The target was the N-terminal domain protein of the Holliday junction DNA helicase RuvA from Leptospira.

Target sequence: MISGLKGILRKLEVGFVHIETGGITYEVTISFKTYLELKNLPLLKEVQLQIFHSINERGQKLFGFLTEQDKEFFKVMKGLQGIGELTALKILSFFSAEDLYRIVQSGEVKELEKIPKVKGKTSEKIFLR

Starting minibinder sequence: QRFRFLRIVREEADELRRRHPGDPEILALADRMEEQAEEIAERIKDDPEKQRQANENIEKLRRAYRRGQLGFGAVLAIFVVANVIA

The predicted pose of the binder on its target:
């Protein structure tokens, strides 16, 4: 199980990043918020991500996070009824774990409405909806 | 039982108060947790599917809390977000 990657930023796109370490290049799925943070870095810069290694019968996927708190929120959210991996990433595209703590503690729950609501069924659950 | 999540939230809030009786931030968190659970219960009172989801989700979150994966504030935040989005 891969729980972290530290390496060279080889490629950055909306939705994924390529990190090279030890002669191996890994494709890591990321939130849009993480993309925006990494976009500010020059290519070939060293980066470090917390990794959730998703393994199922369809294959394997690496999900990357800037903080361990975001990774833990993702792991728990994706296990809930009605929330999958893409929906959990969508939530983290608008709010870090710290933001969610603050909103609940302050009672400003209306800020959660900034997350675009899902209007269709399965294929319409994307980051930016 | 359609309000099982509300009972679970109340039980955990009371336990949190017992363990931290002199901590005003934790007492306020326990109060807000119950308030949020009560608001959710009222909002979904006529939606059996969302009631079932809330009950299953709070049980999963309680297990994560008991295993030490999450603090109590994190559990509440995730429960609220799950019910806002779903």

All the structures and binding effects described here came from computation rather than experiment.

## Mutant 1: N57I and A82G

Together, N57I in binder helix 3 and A82G in helix 4 were predicted to impair binding severely. Asn57 had rested against target Leu80 and Gln81 and hydrogen-bonded to the Gln81 backbone, while Ala82 had grazed target Leu80 and Ile83. The mutant could not be placed reliably. An isoleucine side chain cannot make that bond and glycine tends to loosen helices, so either change could have contributed. The starting design remained the parent sequence, the best so far and the basis for the next mutant.

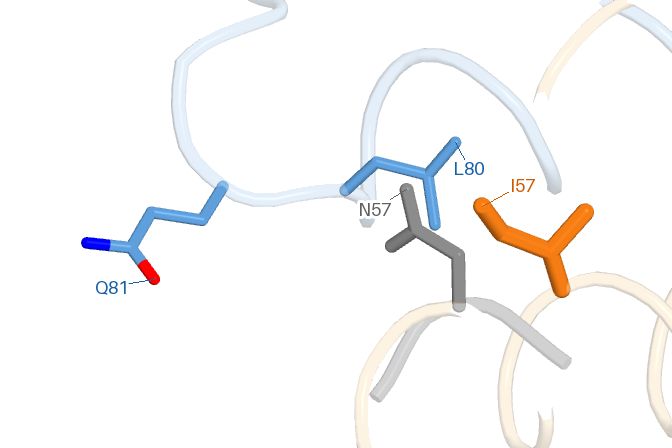
N57I beside target Leu80 and Gln81, with the old side chain in gray, the new one in orange and target residues in blue. In every panel, a dashed line is a polar contact in that particular model; a bond that most other predictions lack is treated as absent in the text.

## Mutant 2: I78V

I78V, in helix 4, was predicted to be deleterious and was dropped. Ile78 had sat against a hydrophobic patch formed by target Phe73, Val76 and Met77. No dependable binding mode emerged with valine, which is one carbon smaller and may have left that patch underfilled.

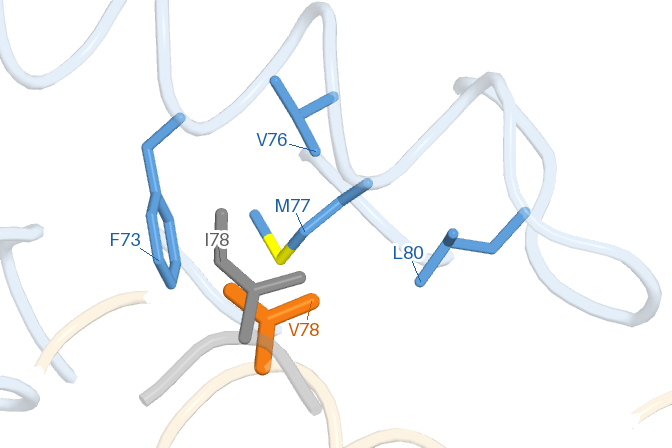
I78V with target Phe73, Val76, Met77 and Leu80.

## Mutant 3: A77G

The neighboring change A77G was predicted to impair binding, so alanine stayed. Its methyl group had touched target Leu100 and Val104. The glycine complex was too uncertain to interpret, but lost packing and a more flexible helix were both plausible costs.

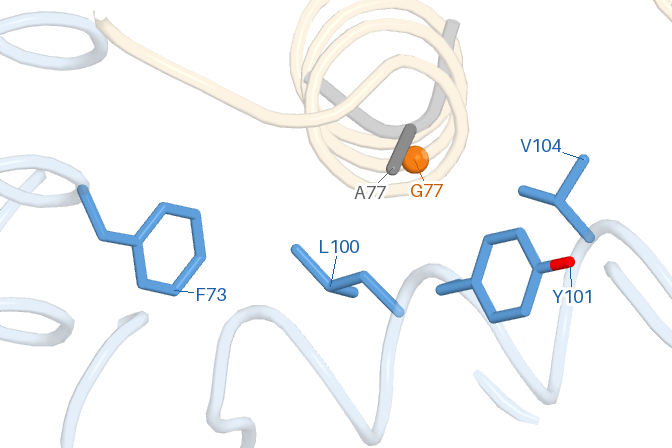
A77G with target Phe73, Leu100, Tyr101 and Val104.

## Mutant 4: E56L

In helix 3, E56L was predicted to be neutral and was not adopted. Glu56 had both leaned on target Gln81 and hydrogen-bonded to it. Leucine kept only the packing, which suggested that the bond was dispensable.

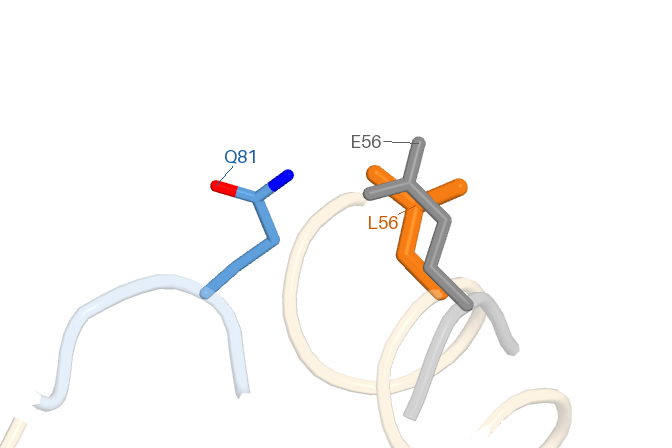
E56L beside target Gln81.

## Mutant 5: L29R and G73R

Combining L29R in helix 2 with G73R in helix 4 was predicted to improve binding. Arg29 lay against target Gln105, which leucine had only brushed. Where glycine had scarcely reached target Tyr101, Arg73 packed against it and formed a salt bridge with target Glu98. Binder Gln36 also gained a hydrogen bond to the target Val104 backbone. The charge pair was an attractive explanation, although neither change was tested alone. Both entered the parent sequence.

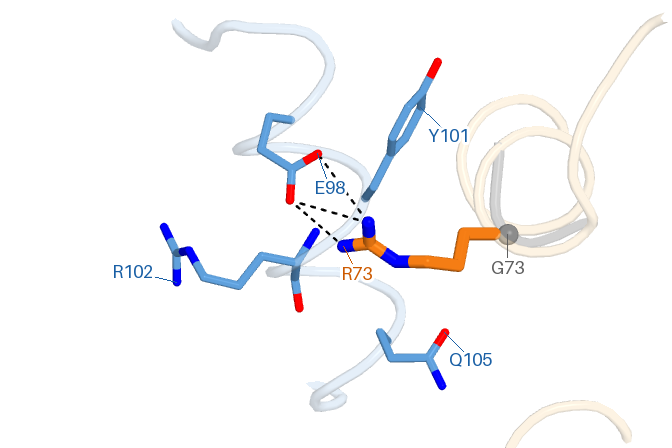
G73R with target Glu98, Tyr101, Arg102 and Gln105.

## Mutant 6: A64L

A64L, in helix 3, was predicted to be beneficial and was carried forward. Alanine had made no consistent contact, whereas leucine reached target Val76, and binder Leu70 in the adjoining loop picked up target Glu72. The longer side chain probably extended the cover over the hydrophobic patch.

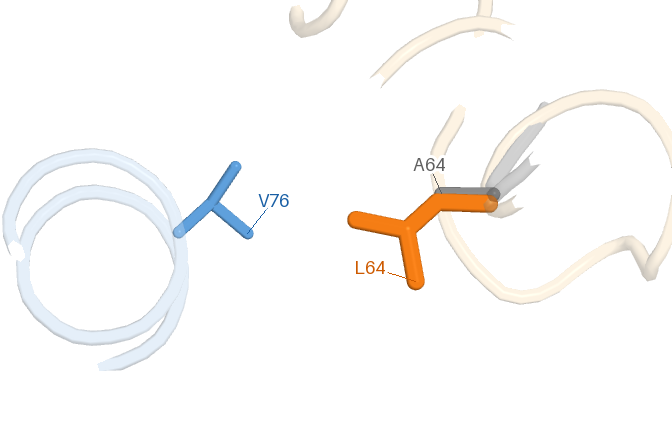
A64L beside target Val76.

## Mutant 7: N57H and A74F

N57H with A74F was predicted to impair binding, and neither was kept. His57 preserved the hydrogen bond to the target Gln81 backbone but packed only against target Leu80. Phe74 met target Tyr101, as alanine had. Elsewhere, binder Gln53 lost target Gln81 and the Arg73 salt bridge opened, so one or both rings may have shifted the fit.

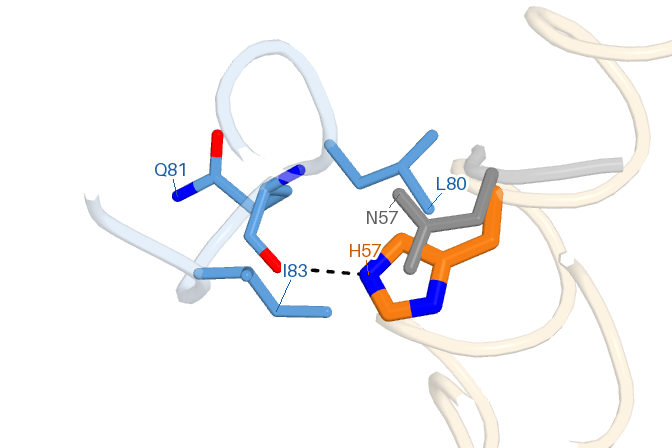
N57H with target Leu80, Gln81 and Ile83.

## Mutant 8: R32A and V81F

The pair R32A and V81F was predicted to be strongly deleterious and was discarded. Arg32, in helix 2, had hydrogen-bonded to the target Gln105 backbone, and Val81, in helix 4, had nestled among target Met77, Ile91 and Leu112. With no trustworthy model of the mutant, the missing bond and crowding by phenylalanine both remained possible causes.

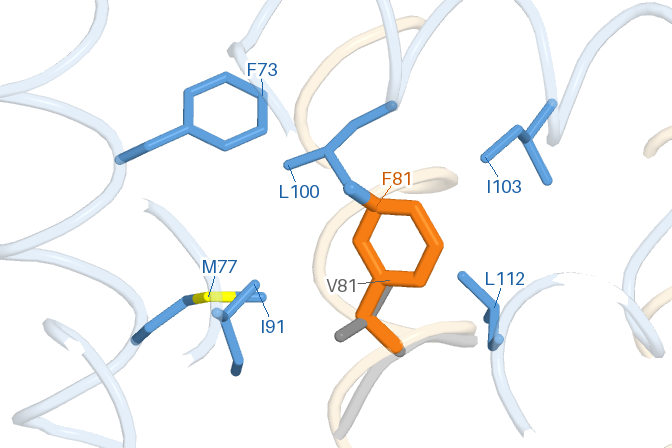
V81F with target Phe73, Met77, Ile91, Leu100, Ile103 and Leu112.

## Mutant 9: R29Q and V80A

R29Q plus V80A was predicted to impair binding greatly, leaving the parent sequence unchanged. Gln29 gave up a marginal contact with target Gln105. In helix 4, Val80 had packed against target Val104 and Val109, while alanine only skimmed target Val104 and Leu112. The Arg73 salt bridge also disappeared. Thinner hydrophobic packing seemed a likely contributor, though the two changes were not separated.

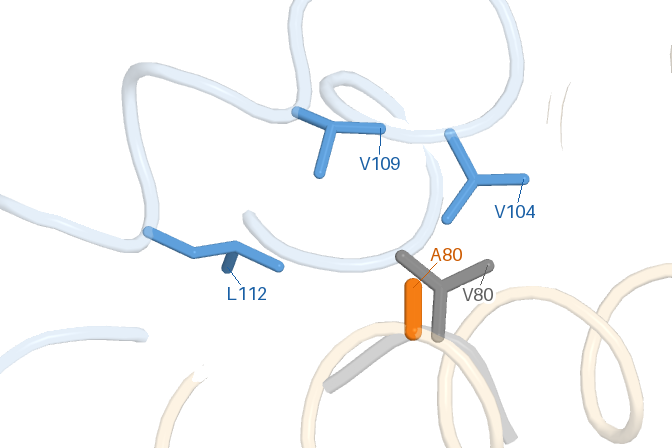
V80A with target Val104, Val109 and Leu112.

## Mutant 10: V80I

On its own, V80I was predicted to be highly deleterious, and valine was retained. Isoleucine still met target Val104 and Val109, so the local contacts did not explain the result. However, the binder lost the Arg73 salt bridge, the Leu70 contact with target Glu72 and a backbone hydrogen bond between Val84 and target Lys117. The extra carbon may have nudged helix 4 out of place.

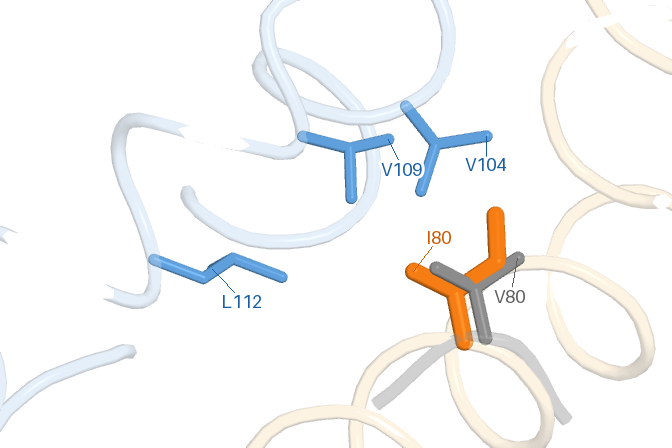
V80I with target Val104, Val109 and Leu112.

## Mutant 11: Q53V and A74V

Introducing Q53V in helix 3 and A74V in helix 4 was predicted to impair binding. The valines kept the original target partners, Gln81 and Tyr101 respectively, but binder Leu76 left target Val104 and binder Val84 lost its backbone bond. Valine's branched side chain suits helices relatively poorly, which might have mattered at either site. Neither change was retained.

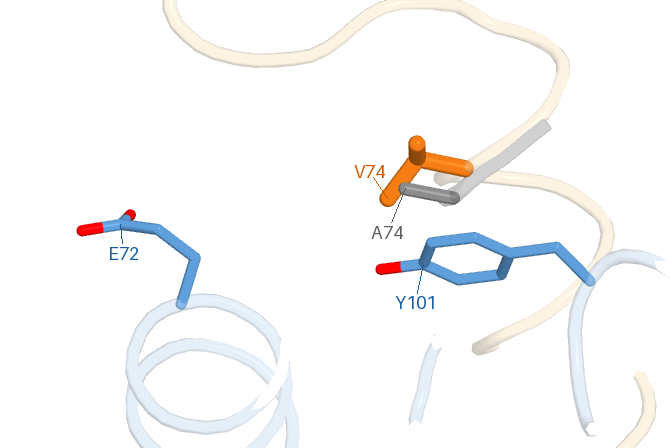
A74V with target Glu72 and Tyr101.

## Mutant 12: E56A and L64R

E56A and L64R together were predicted to impair binding sharply and were rejected. Ala56 hardly reached target Gln81, against which glutamate had packed. Arg64 still touched target Val76, but brought a charge to a nonpolar contact, and the Arg73 salt bridge was lost. The earlier tolerance of E56L cast suspicion on L64R without clearing the much smaller alanine.

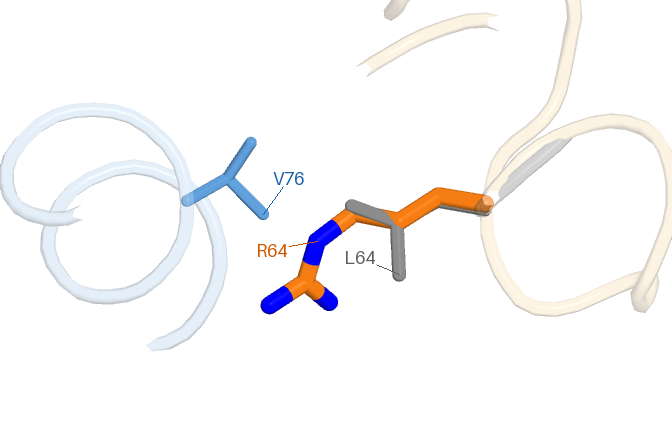
L64R beside target Val76.

## Mutant 13: R32W

The single change R32W was predicted to be severely deleterious, so arginine stayed. Arg32 had lain along target Gln105 and Ser106, bonding to the Gln105 backbone. Tryptophan settled on target Val104 instead, and binder Gln36 lost its bond to that residue's backbone. Aromatic packing apparently could not replace the polar contacts at this end of the target helix.

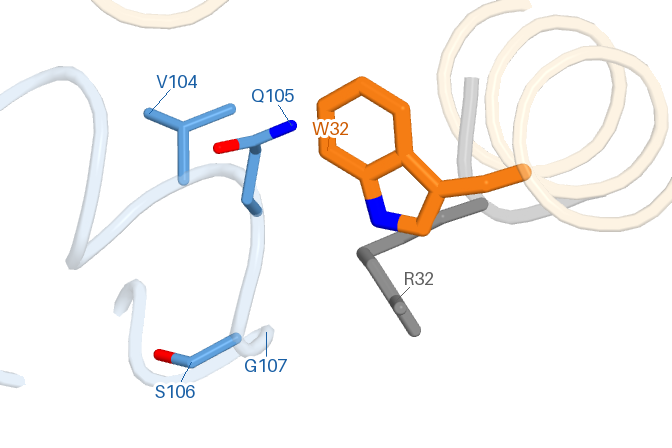
R32W with target Val104, Gln105, Ser106 and Gly107.

## Mutant 14: A82D

A82D was predicted to impair binding heavily and was set aside. In the parent sequence, Ala82 touched target Met77. Aspartate lay against target Leu80 and Ile83, while binder Val81 lost target Leu112. The cost of stripping water from a carboxylate among nonpolar side chains probably outweighed the contacts gained elsewhere, including a salt bridge from binder Arg43 to target Glu113.

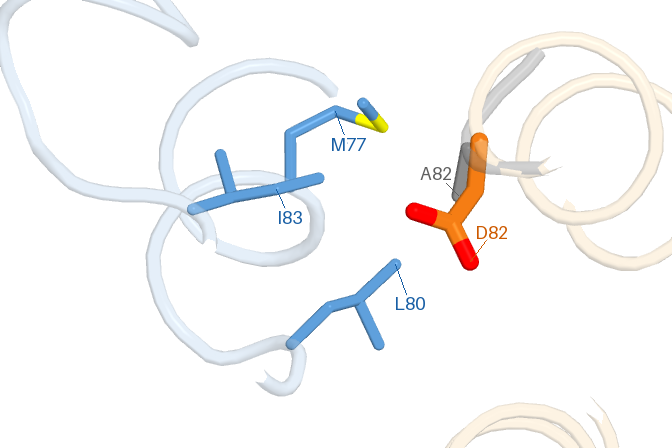
A82D with target Met77, Leu80 and Ile83.

## Mutant 15: N57L

Back in helix 3, N57L was predicted to be deleterious and was not kept. Leucine held on to target Leu80 and reached target Phe127, but surrendered asparagine's packing and backbone hydrogen bond with target Gln81. Binder Leu61 also came away from target Leu80. Asparagine thus appeared to position the helix in a way that new hydrophobic contacts could not match.

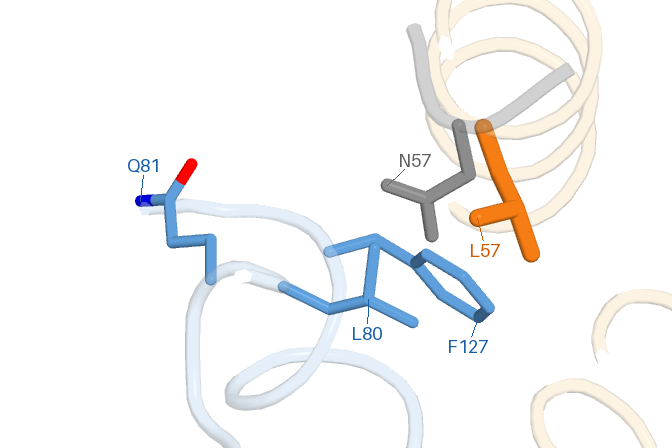
N57L with target Leu80, Gln81 and Phe127.

## Mutant 16: R32Q and N57E

Pairing R32Q with N57E was predicted to be strongly deleterious, and the parent sequence stood. Both original side chains had hydrogen-bonded to the target backbone, at Gln105 and Gln81 respectively. Glutamine has less reach than arginine, and glutamate lacks asparagine's hydrogen-bond donor, but the mutant's placement was too uncertain to confirm either explanation.

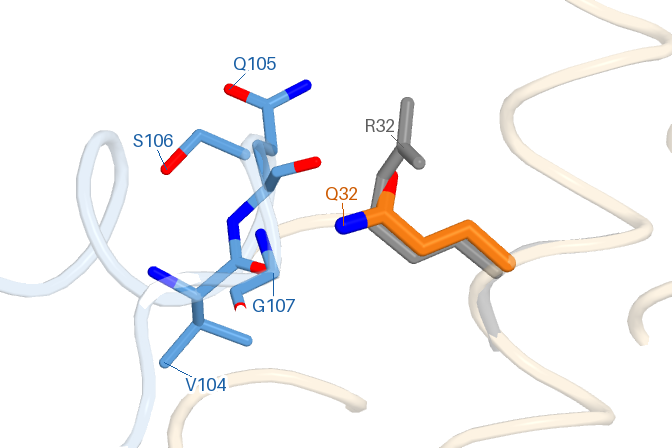
R32Q, laid onto the pose of the parent sequence, with target Val104, Gln105, Ser106 and Gly107.

## Mutant 17: R73G and A82V

R73G combined with A82V was predicted to impair binding severely and went no further. Restoring glycine removed the salt bridge to target Glu98, a hydrogen bond to target Gln105 and most of the contact with target Tyr101. Val82 touched target Ile83 in place of Met77. This fitted a useful role for Arg73, although the added bulk at position 82 could also have hurt.

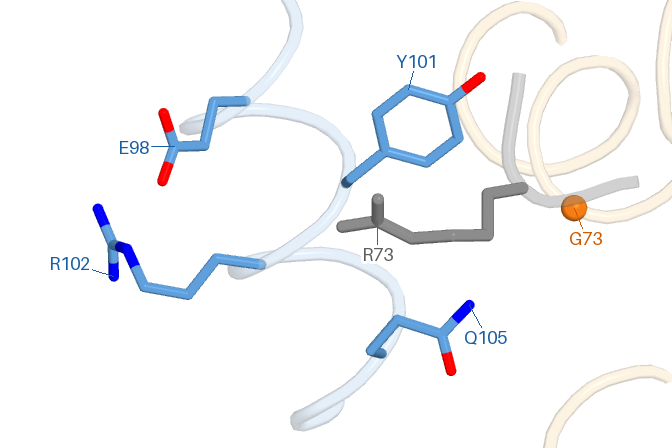
R73G with target Glu98, Tyr101, Arg102 and Gln105.

## Mutant 18: L76H

L76H, in helix 4, was predicted to improve binding and joined the parent sequence. Histidine rested on target Val104 just as leucine had. Binder Glu56 regained its hydrogen bond to target Gln81, while binder Val84 lost its bond to target Lys117. These contacts offered no clear explanation for the gain.

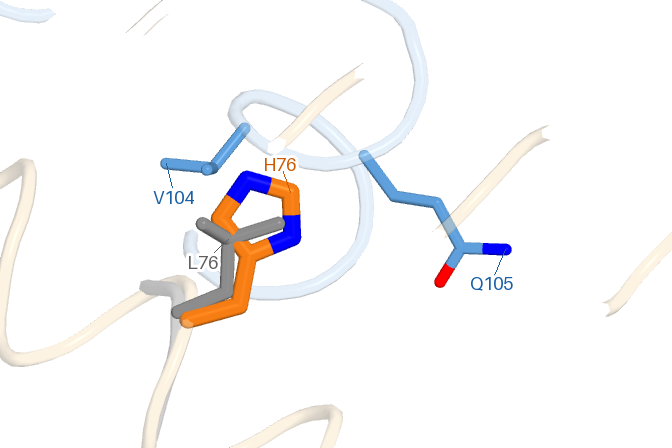
L76H with target Val104 and Gln105.

## Mutant 19: E56F and A74Q

E56F with A74Q was predicted to be roughly neutral, and neither was adopted. Phe56 packed against target Gln81 without glutamate's hydrogen bond, and Gln74 kept alanine's contact with target Tyr101. Binder Leu64 and Leu70 lost target Val76 and Glu72 respectively, so those contacts were either expendable here or compensated for.

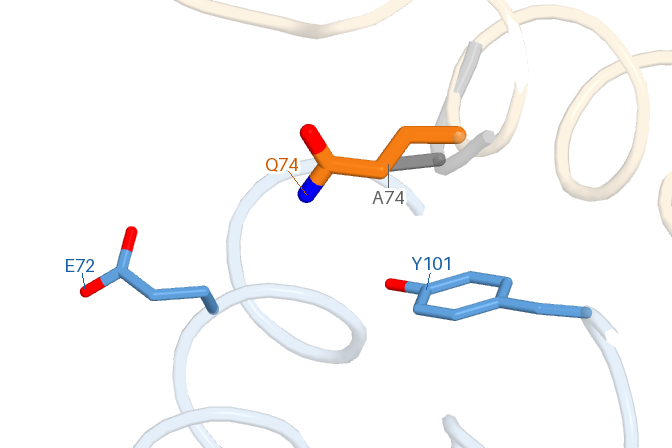
A74Q with target Glu72 and Tyr101.

## What the predictions favored

The best design carried L29R, A64L, G73R and L76H. Together these were predicted to improve binding greatly over the start, and the interface was modelled with confidence.

Final sequence: QRFRFLRIVREEADELRRRHPGDPEILARADRMEEQAEEIAERIKDDPEKQRQANENIEKLRRLYRRGQLGFRAVHAIFVVANVIA

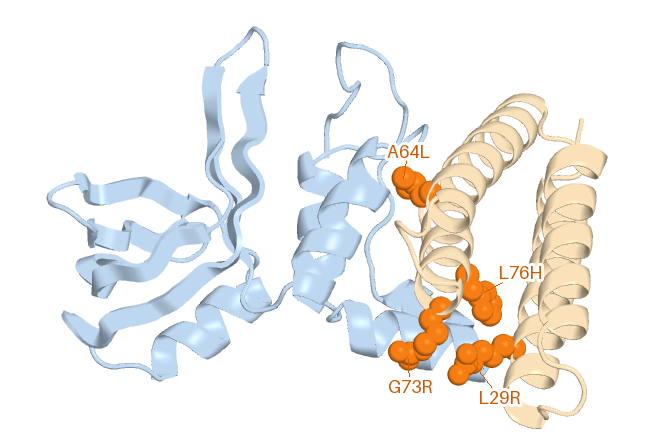
The final complex, with the target in pale blue, the binder in pale orange and side chains that differ from the start as orange spheres.

The predictions favored a closely fitted hydrophobic face on binder helix 4, with Ala77, Ile78, Val80, Val81 and Ile85 covering target Phe73, Val76, Met77, Ile91, Val104 and Leu112. Size appeared to matter down to a single carbon at positions 77, 78 and 80, and no replacement tried for Ala82 was favored. Leucine at 64 extended the nonpolar surface toward target Val76.

Around that core, the preferred binder kept Arg32 and Asn57 for hydrogen bonds to the target backbone, with Arg73 opposite target Glu98, its companion Arg29 against target Gln105, and histidine at 76. Position 56 tolerated large nonpolar side chains. The predictions argued against resizing the core residues, placing charge against the hydrophobic patch, and trading those hydrogen bonds to the target backbone for more nonpolar bulk.